# Designing a minibinder for HycA

The target is the formate hydrogenlyase regulator HycA from Enterobacteriaceae.

Target sequence: MTISELSVKAEFIADRHRRLQSQWHTYCNTLVQAITLSKYKLHHAISCEPEEGLSFYLFDHFIIRVVQAPDFNCHTIHYRLETRDGKESALIASAELDHKGMLDGQIANQDRPAVLEHYLSKIGKIYDCLYEAIEKDRPLEIADFAPDCAGLVLA

Starting binder sequence: RKISELSEDELDEIAELFAAFLEQNGHDGEPNLSTFLEFLPIYYINSFEDVSEDDFDRILELYRRRLQ

In silico complex, binder last:
């Protein structure tokens, strides 16, 4: 491999990484703006702490974390639910965001209404579980929100 | 991209989001450039370069109109 060939490969790798990170930032901007500008009350309070990704406080007890998977060139976005004290967490859902800006292969990540609808579909079971438990006067645990198959969630 | 390149509708949207940020964080006083620069990376990650006091002054004017 010549130094010229290595340089071409290095530029391609850098360009793809830059594009993927740009799409991740676009998604974060689109989502936080969509939530803030929405006329519907979702009871999301946006965390302003300097941290990776997005965090939303929910009913003074939970935090929804929206984070990019840490692996290099990974397309996965994780939606995690944590208790505010930080002692419990669960992976609620995942999505794919590619370097072209396609969310789950179908949604442009700058399309604010579509991104909001997609987000709500990923975390909607949190509301379902909370509503059912409160309606039936039952306590809730973080495990009630996790998918049935832990290996699928973690792999 | 630069804030100076934005349409009036886009600037008004930034002002709306800035107002929401200030309300959520309990800002009771006059916002300044430092506060605006805290807001931008939350709502507009890596979106704008070379943000100036003139850019802030334009947003601040729109923000103040929304308070009236």
């Amino acid at each position: 491999m010549t130094i010229s060939e290595l340089s071409v490969k290095a530029e391609f790798i850098a360009d793809r990484h830059r594009r993927l990170q740009s799409q991740w930032h676009t998604y974060c901007n689109t989502l936080v703006q969509a939530i803030t500008l929405s006329k519907y009350k979702l009871h999301h309070a946006i965390s302003c702490e300097p941290e990776e990704g997005l965090s939303f406080y929910l009913f003074d007890h939970f935090i929804i974390r929206v984070v990019q998977a840490p692996d290099f060139n990974c397309h996965t976005i994780h939606y995690r639910l944590e208790t505010r004290d930080g002692k419990e967490s669960a992976l609620i859902a995942s999505a794919e965001l590619d370097h072209k800006g396609m969310l789950d292969g179908q949604i442009a990540n700058q399309d604010r209404p579509a991104v909001l609808e997609h987000y709500l579909s990923k975390i909607g079971k949190i509301y379902d579980c909370l509503y059912e438990a409160i309606e039936k006067d039952r306590p809730l645990e973080i495990a009630d929100f996790a998918p049935d198959c832990a290996g699928l969630v973690l792999a | 991209r630069k804030i100076s390149e934005l349409s009036e509708d886009e600037l008004d949207e930034i002002a709306e989001l800035f107002a929401a940020f200030l309300e959520q964080n309990g800002h009771d006083g006059e916002p300044n450039l430092s506060t605006f620069l805290e807001f931008l990376p939350i709502y507009y990650i890596n979106s704008f370069e070379d943000v100036s006091e003139d850019d802030f002054d334009r947003i601040l004017e729109l923000y103040r109109r929304r308070l009236q």

All structures and binding changes here are computed predictions, with none measured.

## Helix 1 and the end of helix 2

For the binder's A20V and Y44L variant, predicted binding weakens sharply. V20, in helix 1, packs more closely on target T36 than alanine does. In the loop after helix 2, however, Y44 rests against target Q33, while L44 only grazes Q33 and N29. Losing the broad ring may outweigh the added packing.

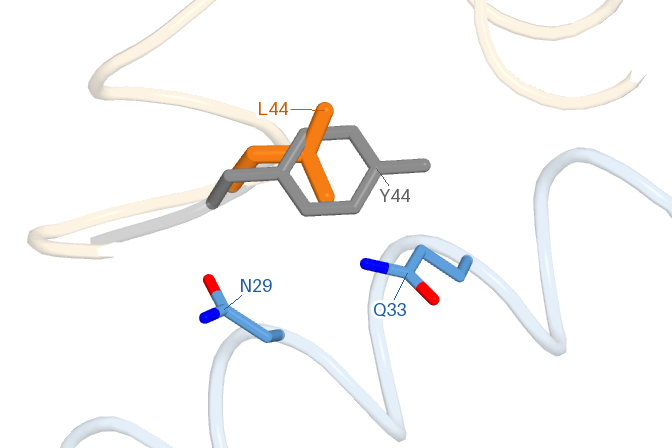
Y44L beside target N29 and Q33, with the old side chain gray, the new one orange and target residues blue. Only one of the repeated predictions is pictured each time, with dashes for its possible hydrogen bonds; the text follows the consensus of the predictions, so the two can differ.

In this binder, L17F with I45S leaves predicted binding about the same. F17 covers target Q33, T36 and L37 as leucine does, though binder E16 slips off L37. In the loop, S45 trades packing on target N29 for a side-chain hydrogen bond and keeps the backbone one, which may even things out.

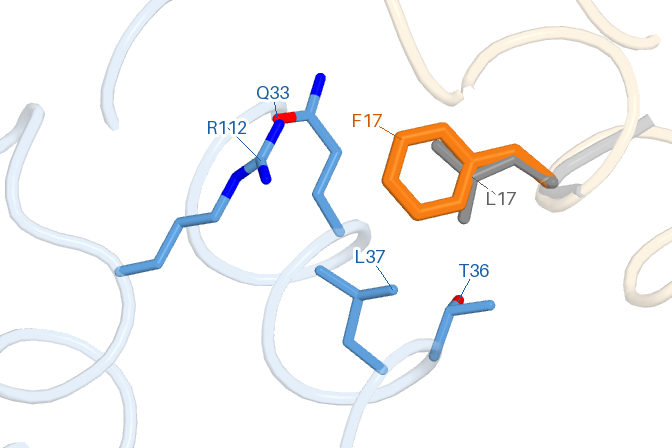
L17F near target Q33, T36, L37 and R112.

With Y44D and N46H, the binder is expected to bind far worse. The parent's Y44 packs on target Q33 and its N46 hydrogen-bonds to target H25. The variant has no reliable pose, so its contacts cannot be read, but a short, charged aspartate seems a poor substitute for a ring.

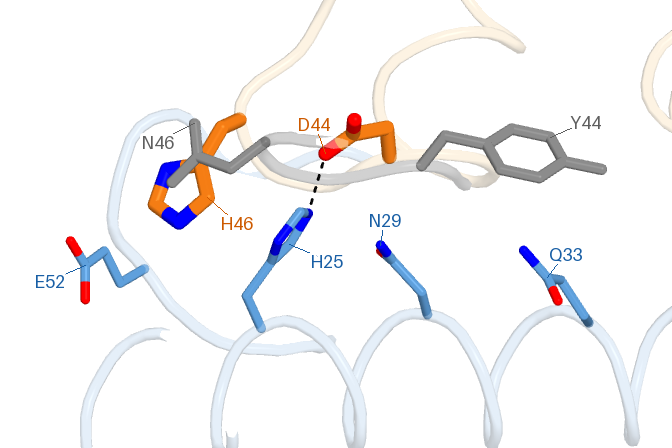
Y44D and N46H near target H25, N29, Q33 and E52.

Between the parent and the L17I, Y43H variant, the better predicted binder is the variant. H43, in helix 2, keeps tyrosine's hydrogen bonds to target Q33 and T36 and its packing on V32 and T36, while exchanging target I46 for packing on Q33. I17 gives up T36, but binder A20 now reaches T36 and L37, and binder I42 meets target I46. The smaller ring may let the helices settle closer. Both mutations carry forward.

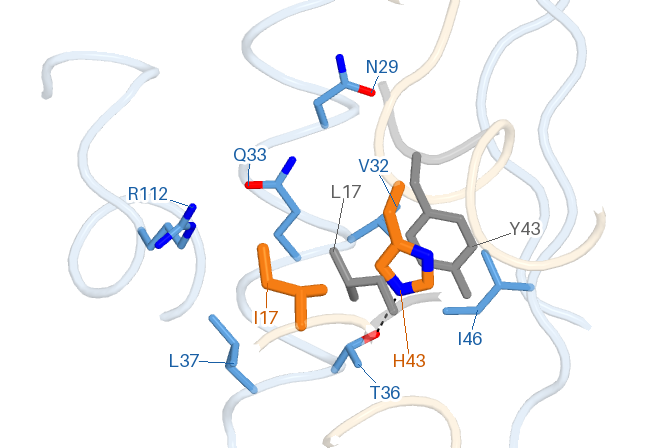
Y43H and L17I among target V32, Q33, T36, L37 and I46.

For I17M with Y44F, modelled binding strength drops steeply. M17 retains isoleucine's contacts with target Q33 and L37. F44 only brushes Q33 and N29, and binder N46 loses its packing on target H25. If position 44 is responsible, a ring alone is insufficient and tyrosine's hydroxyl matters.

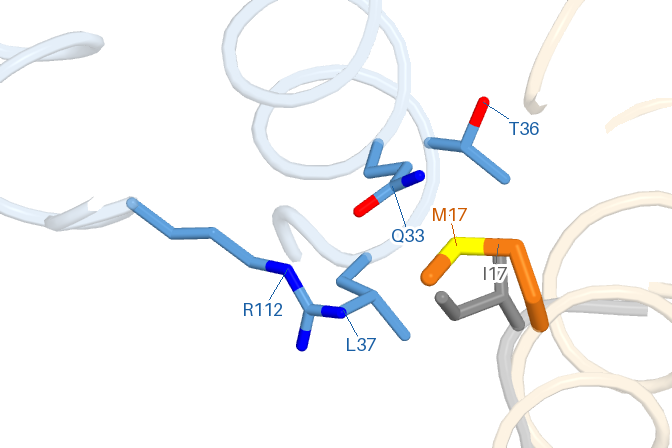
I17M near target Q33, T36, L37 and R112.

## The edge around target K39 and Y40

Q24E with I42F reduces predicted binding. Near the end of helix 1, Q24 hydrogen-bonds to the backbone of target Y40, whereas E24, which has no side-chain donor, merely skims T36. In helix 2, F42 keeps target I46 and adds C48, but binder I45 loses C48, so the extra bulk may only redistribute packing.

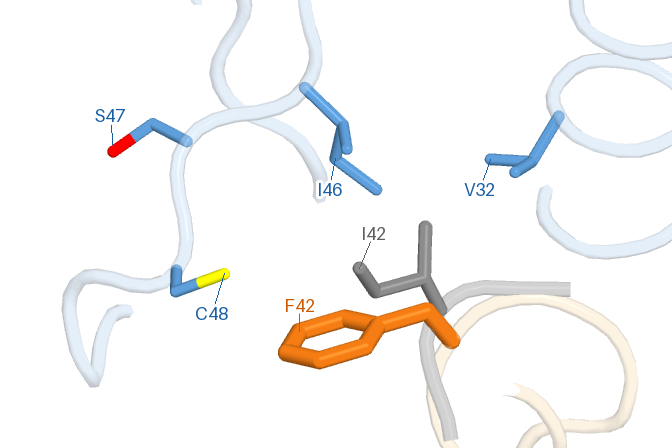
I42F near target V32, I46, S47 and C48.

As for E13D with Q24L, the binder ends up binding better in the prediction. D13, in helix 1, preserves the salt bridge to target R112. L24 replaces the Y40 hydrogen bond with packing on target T36 and K39, plausibly suited by threonine's methyl and lysine's hydrocarbon stem. Binder I17, A20 and N46 also gain packing on target T36, K39 and P50, respectively. This variant becomes the parent.

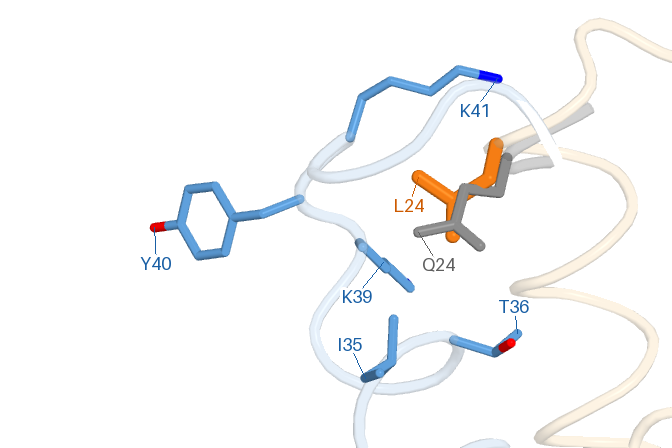
Q24L near target T36, K39 and Y40.

Neither the parent nor the F21Y, E23D variant has a clear predicted advantage. Both rings at helix 1 position 21 lie just within reach of target T36. The shorter D23 loses glutamate's packing and salt bridge with target K39, suggesting that this pairing is dispensable.

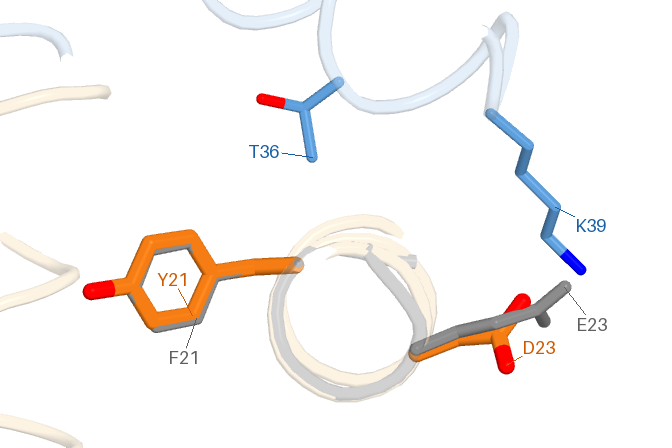
E23D and F21Y beside target T36 and K39.

For L24Q with P41S, predicted binding holds steady. Q24 gives up target K39 but packs on T36 and hydrogen-bonds to its backbone. S41, in helix 2, is as marginal to target C48 as proline. Binder Y44 gains a backbone hydrogen bond to target N29, while I45 and N46 lose packing. Restoring glutamine costs little here, so leucine alone may not explain the earlier gain.

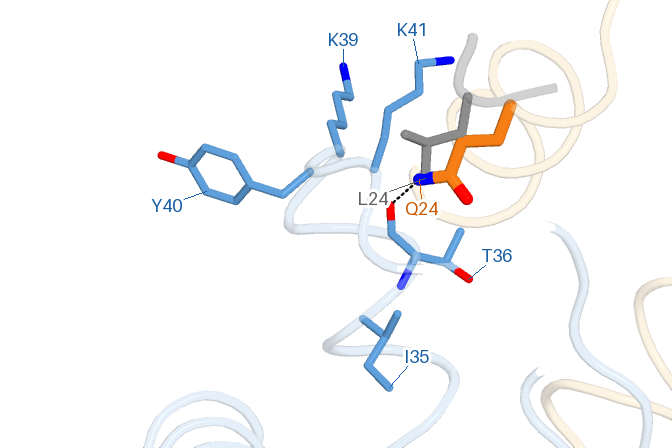
L24Q near target T36, K39 and Y40.

A20T with L24D greatly reduces predicted binding. T20 keeps alanine's contacts with target T36 and K39, but D24 loses K39 and scarcely reaches T36. Binder E23's salt bridge and N46's packing on target P50 also disappear. As with E24, an acid seems ill suited to this spot, even with a lysine nearby.

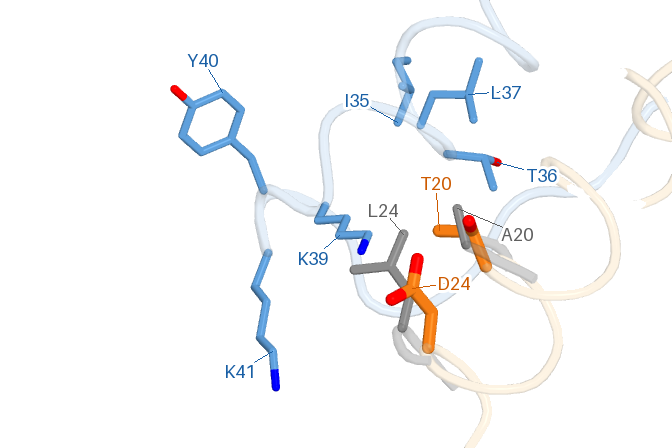
L24D and A20T near target T36, L37, K39 and Y40.

## The helical face around target Q33 and T36

With I17Y and N46S, the binder is expected to bind much worse. No dependable pose remains to compare with I17's packing on target Q33, T36 and L37, or N46's on P50. Phenylalanine is tolerated at 17 in the starting design, so a ring alone is an unlikely explanation; the hydroxyl, the changed surroundings or S46 could be responsible.

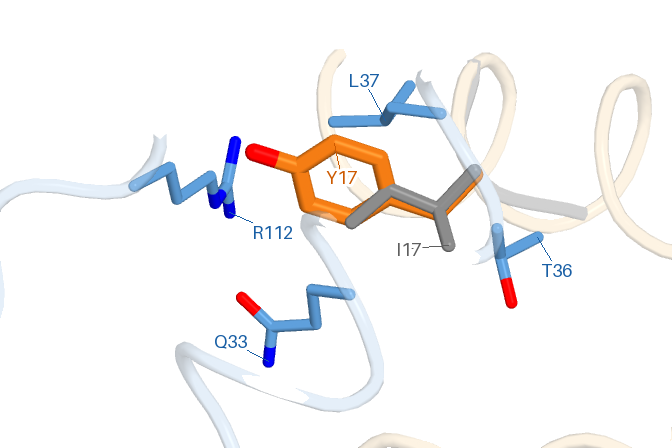
I17Y laid onto the parent's pose, near target Q33, T36, L37 and R112.

Against the F21W, D28Q variant, the parent is the better predicted binder. W21 packs on target T36 more fully than phenylalanine, loop position 28 makes no lasting contact either way, and binder N46 loses target P50. These contacts do not clearly explain the decline.

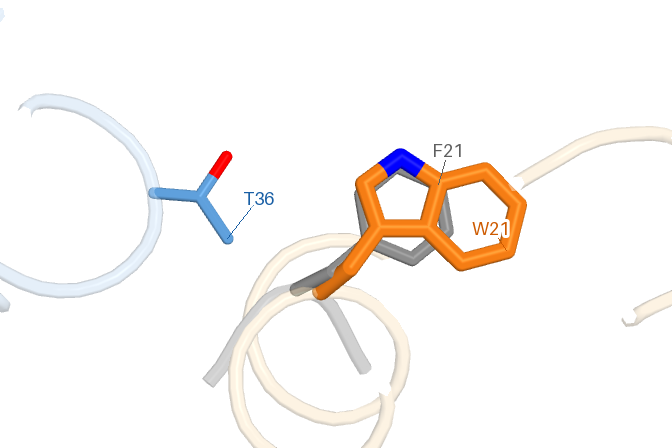
F21W beside target T36.

For E23Q with H43Q, computed binding strength falls a long way. Q23 leaves target K39. Q43 retains the hydrogen bonds to target Q33 and T36 but loses histidine's packing on V32 and Q33, and binder I17 and I45 shed contacts too. Since D23 loses the salt bridge at little cost, the missing ring is the likelier cause.

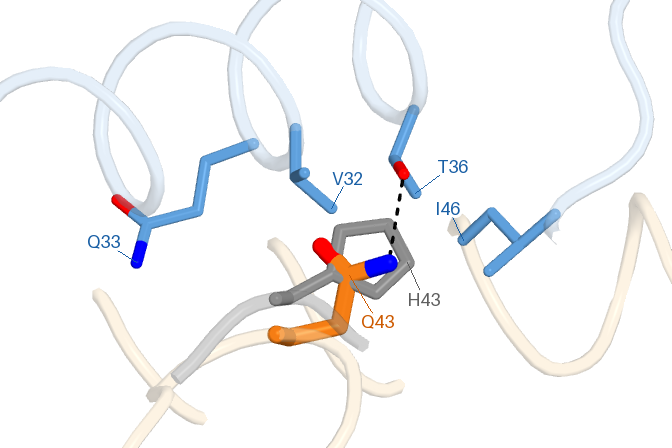
H43Q among target V32, Q33, T36 and I46.

H43L with Y44N severely weakens predicted binding. The parent's adjacent rings pack on target V32, Q33 and T36, with H43's side chain also hydrogen-bonding to T36. Without them, the binder finds no convincing pose, consistent with this pair anchoring the interface.

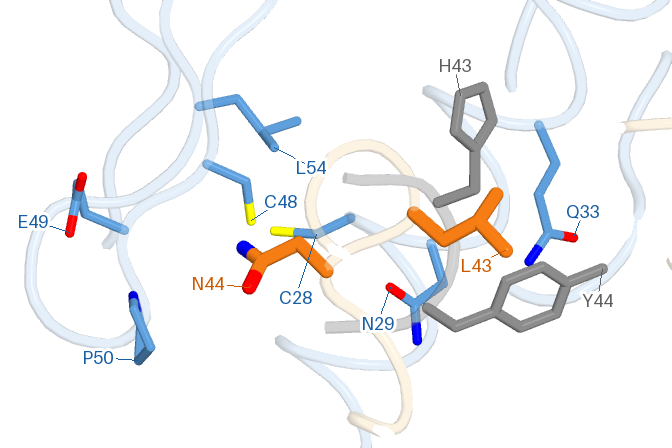
H43L and Y44N laid onto the parent's pose, near target N29, Q33, C48 and P50.

## The flanks and center of the interface

As for E16Y with N46F, the binder is predicted to bind about as well as before. Y16, in helix 1, packs on target L37 as glutamate does. F46 keeps target P50 and adds H25, but binder I45 loses both and L24 loses target T36. Gains and losses appear to cancel.

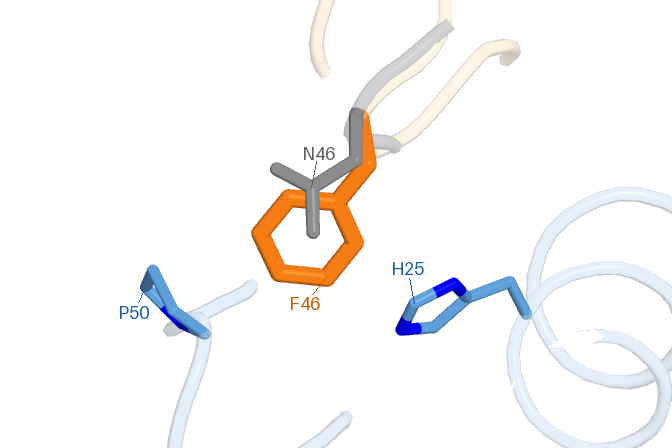
N46F beside target H25 and P50.

Of the parent and the P41R, L62Y variant, the prediction favors the variant. Where proline hardly reaches target C48, the long arginine donates a hydrogen bond to its backbone. Binder Y44 gains a backbone hydrogen bond to target N29, although I45 and N46 leave P50. Position 62, in helix 3, stays off the interface, so any contribution from it is presumably indirect. Both mutations are kept.

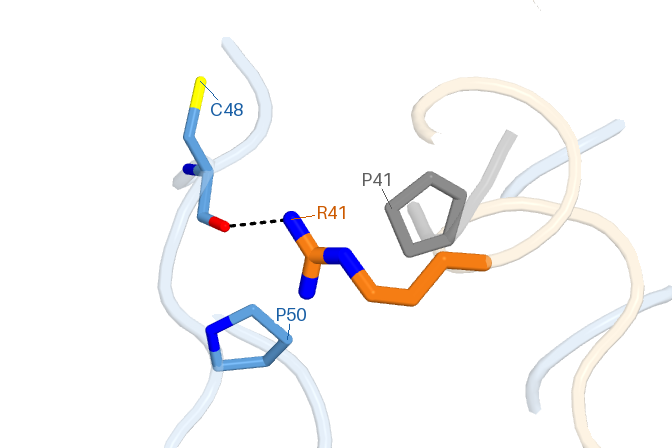
P41R beside target C48 and P50.

For D13E with I17Q, predicted binding declines steeply. E13 still pairs with target R112. Q17 keeps target Q33 and L37 and hydrogen-bonds to Q33's backbone, but loses T36, while binder A20 loses target K39. A polar amide may fit this patch poorly, though the longer acid could share the blame.

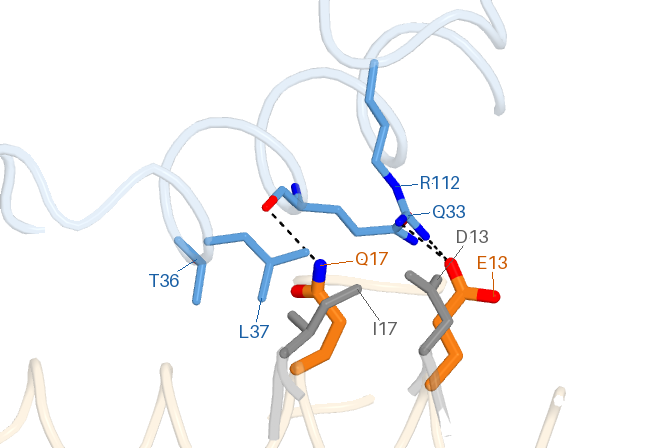
I17Q and D13E near target Q33, T36, L37 and R112.

R41Q with N46E makes little difference to predicted binding. Q41 loses the hydrogen bond to target C48, and E46 packs on target H25 in place of asparagine's hydrogen bond. Neither bond seems essential, which cautions against crediting R41's bond for the earlier gain.

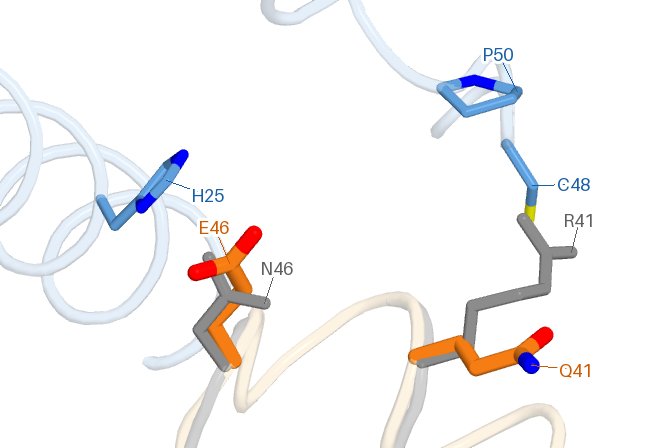
N46E and R41Q near target H25, C48 and P50.

With E16K and H43L, the binder is expected to bind worse. K16 still packs on target L37. L43 preserves histidine's packing and backbone bond but cannot hydrogen-bond to target T36, and binder I17, A20 and Y44 each lose contact with part of the target. The T36 bond may help hold the arrangement together, though the charge reversal at 16 could also matter.

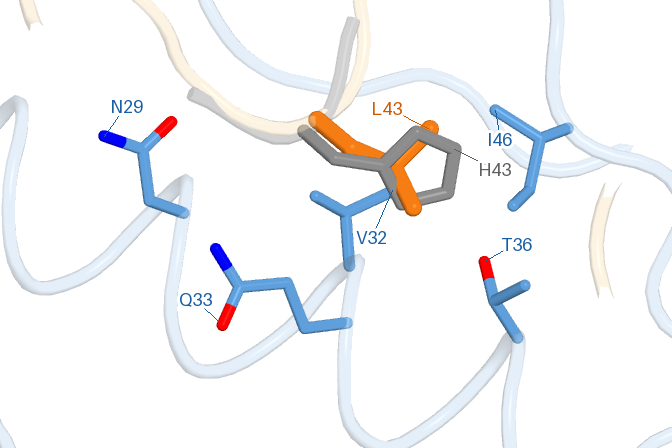
H43L among target N29, V32, Q33, T36 and I46.

## What HycA wants from a binder

The best design carries E13D, L17I, Q24L, P41R, Y43H and L62Y. It has a confidently modelled interface and is predicted to bind far better than the starting design.

Final binder sequence: RKISELSEDELDDIAEIFAAFLELNGHDGEPNLSTFLEFLRIHYINSFEDVSEDDFDRILEYYRRRLQ

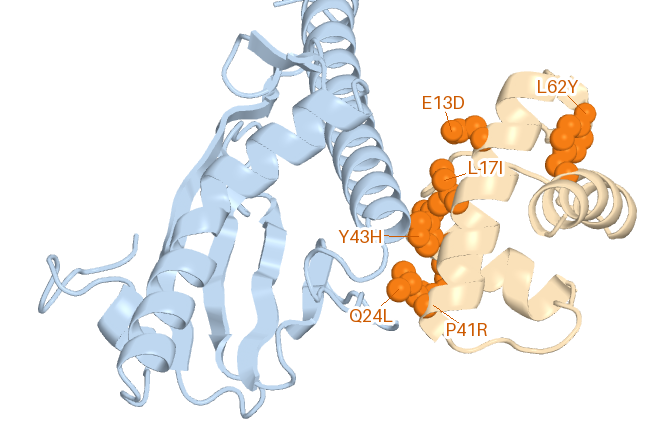
The final complex, with the target pale blue, the binder pale orange and side chains that differ from the start as orange spheres.

Because mutations come in pairs, individual preferences remain inferences. The predictions favor an interface centered on target V32, Q33, T36 and L37. Binder position 43 suits a ring that both packs and hydrogen-bonds to T36, with histidine in the best design. Position 44 favors tyrosine: every variant replacing it, even with phenylalanine, is predicted to bind far worse. The loop from 44 to 47 supplies hydrogen bonds to target N29 and H25.

Along binder helix 1, the predictions favor an acid at 13 facing target R112, a hydrophobic residue such as isoleucine at 17, a small alanine at 20, and leucine or glutamine at 24 beside target T36 and K39. Binder positions 23, 41, 45 and 46 accept some substitutions. The changes to avoid, on these predictions, are replacing Y44, removing the ring at 43, putting an acid at 24, and placing glutamine or tyrosine at 17. Added bulk at 20, 21 or 42 makes more contact locally, but appears only in variants predicted to bind worse.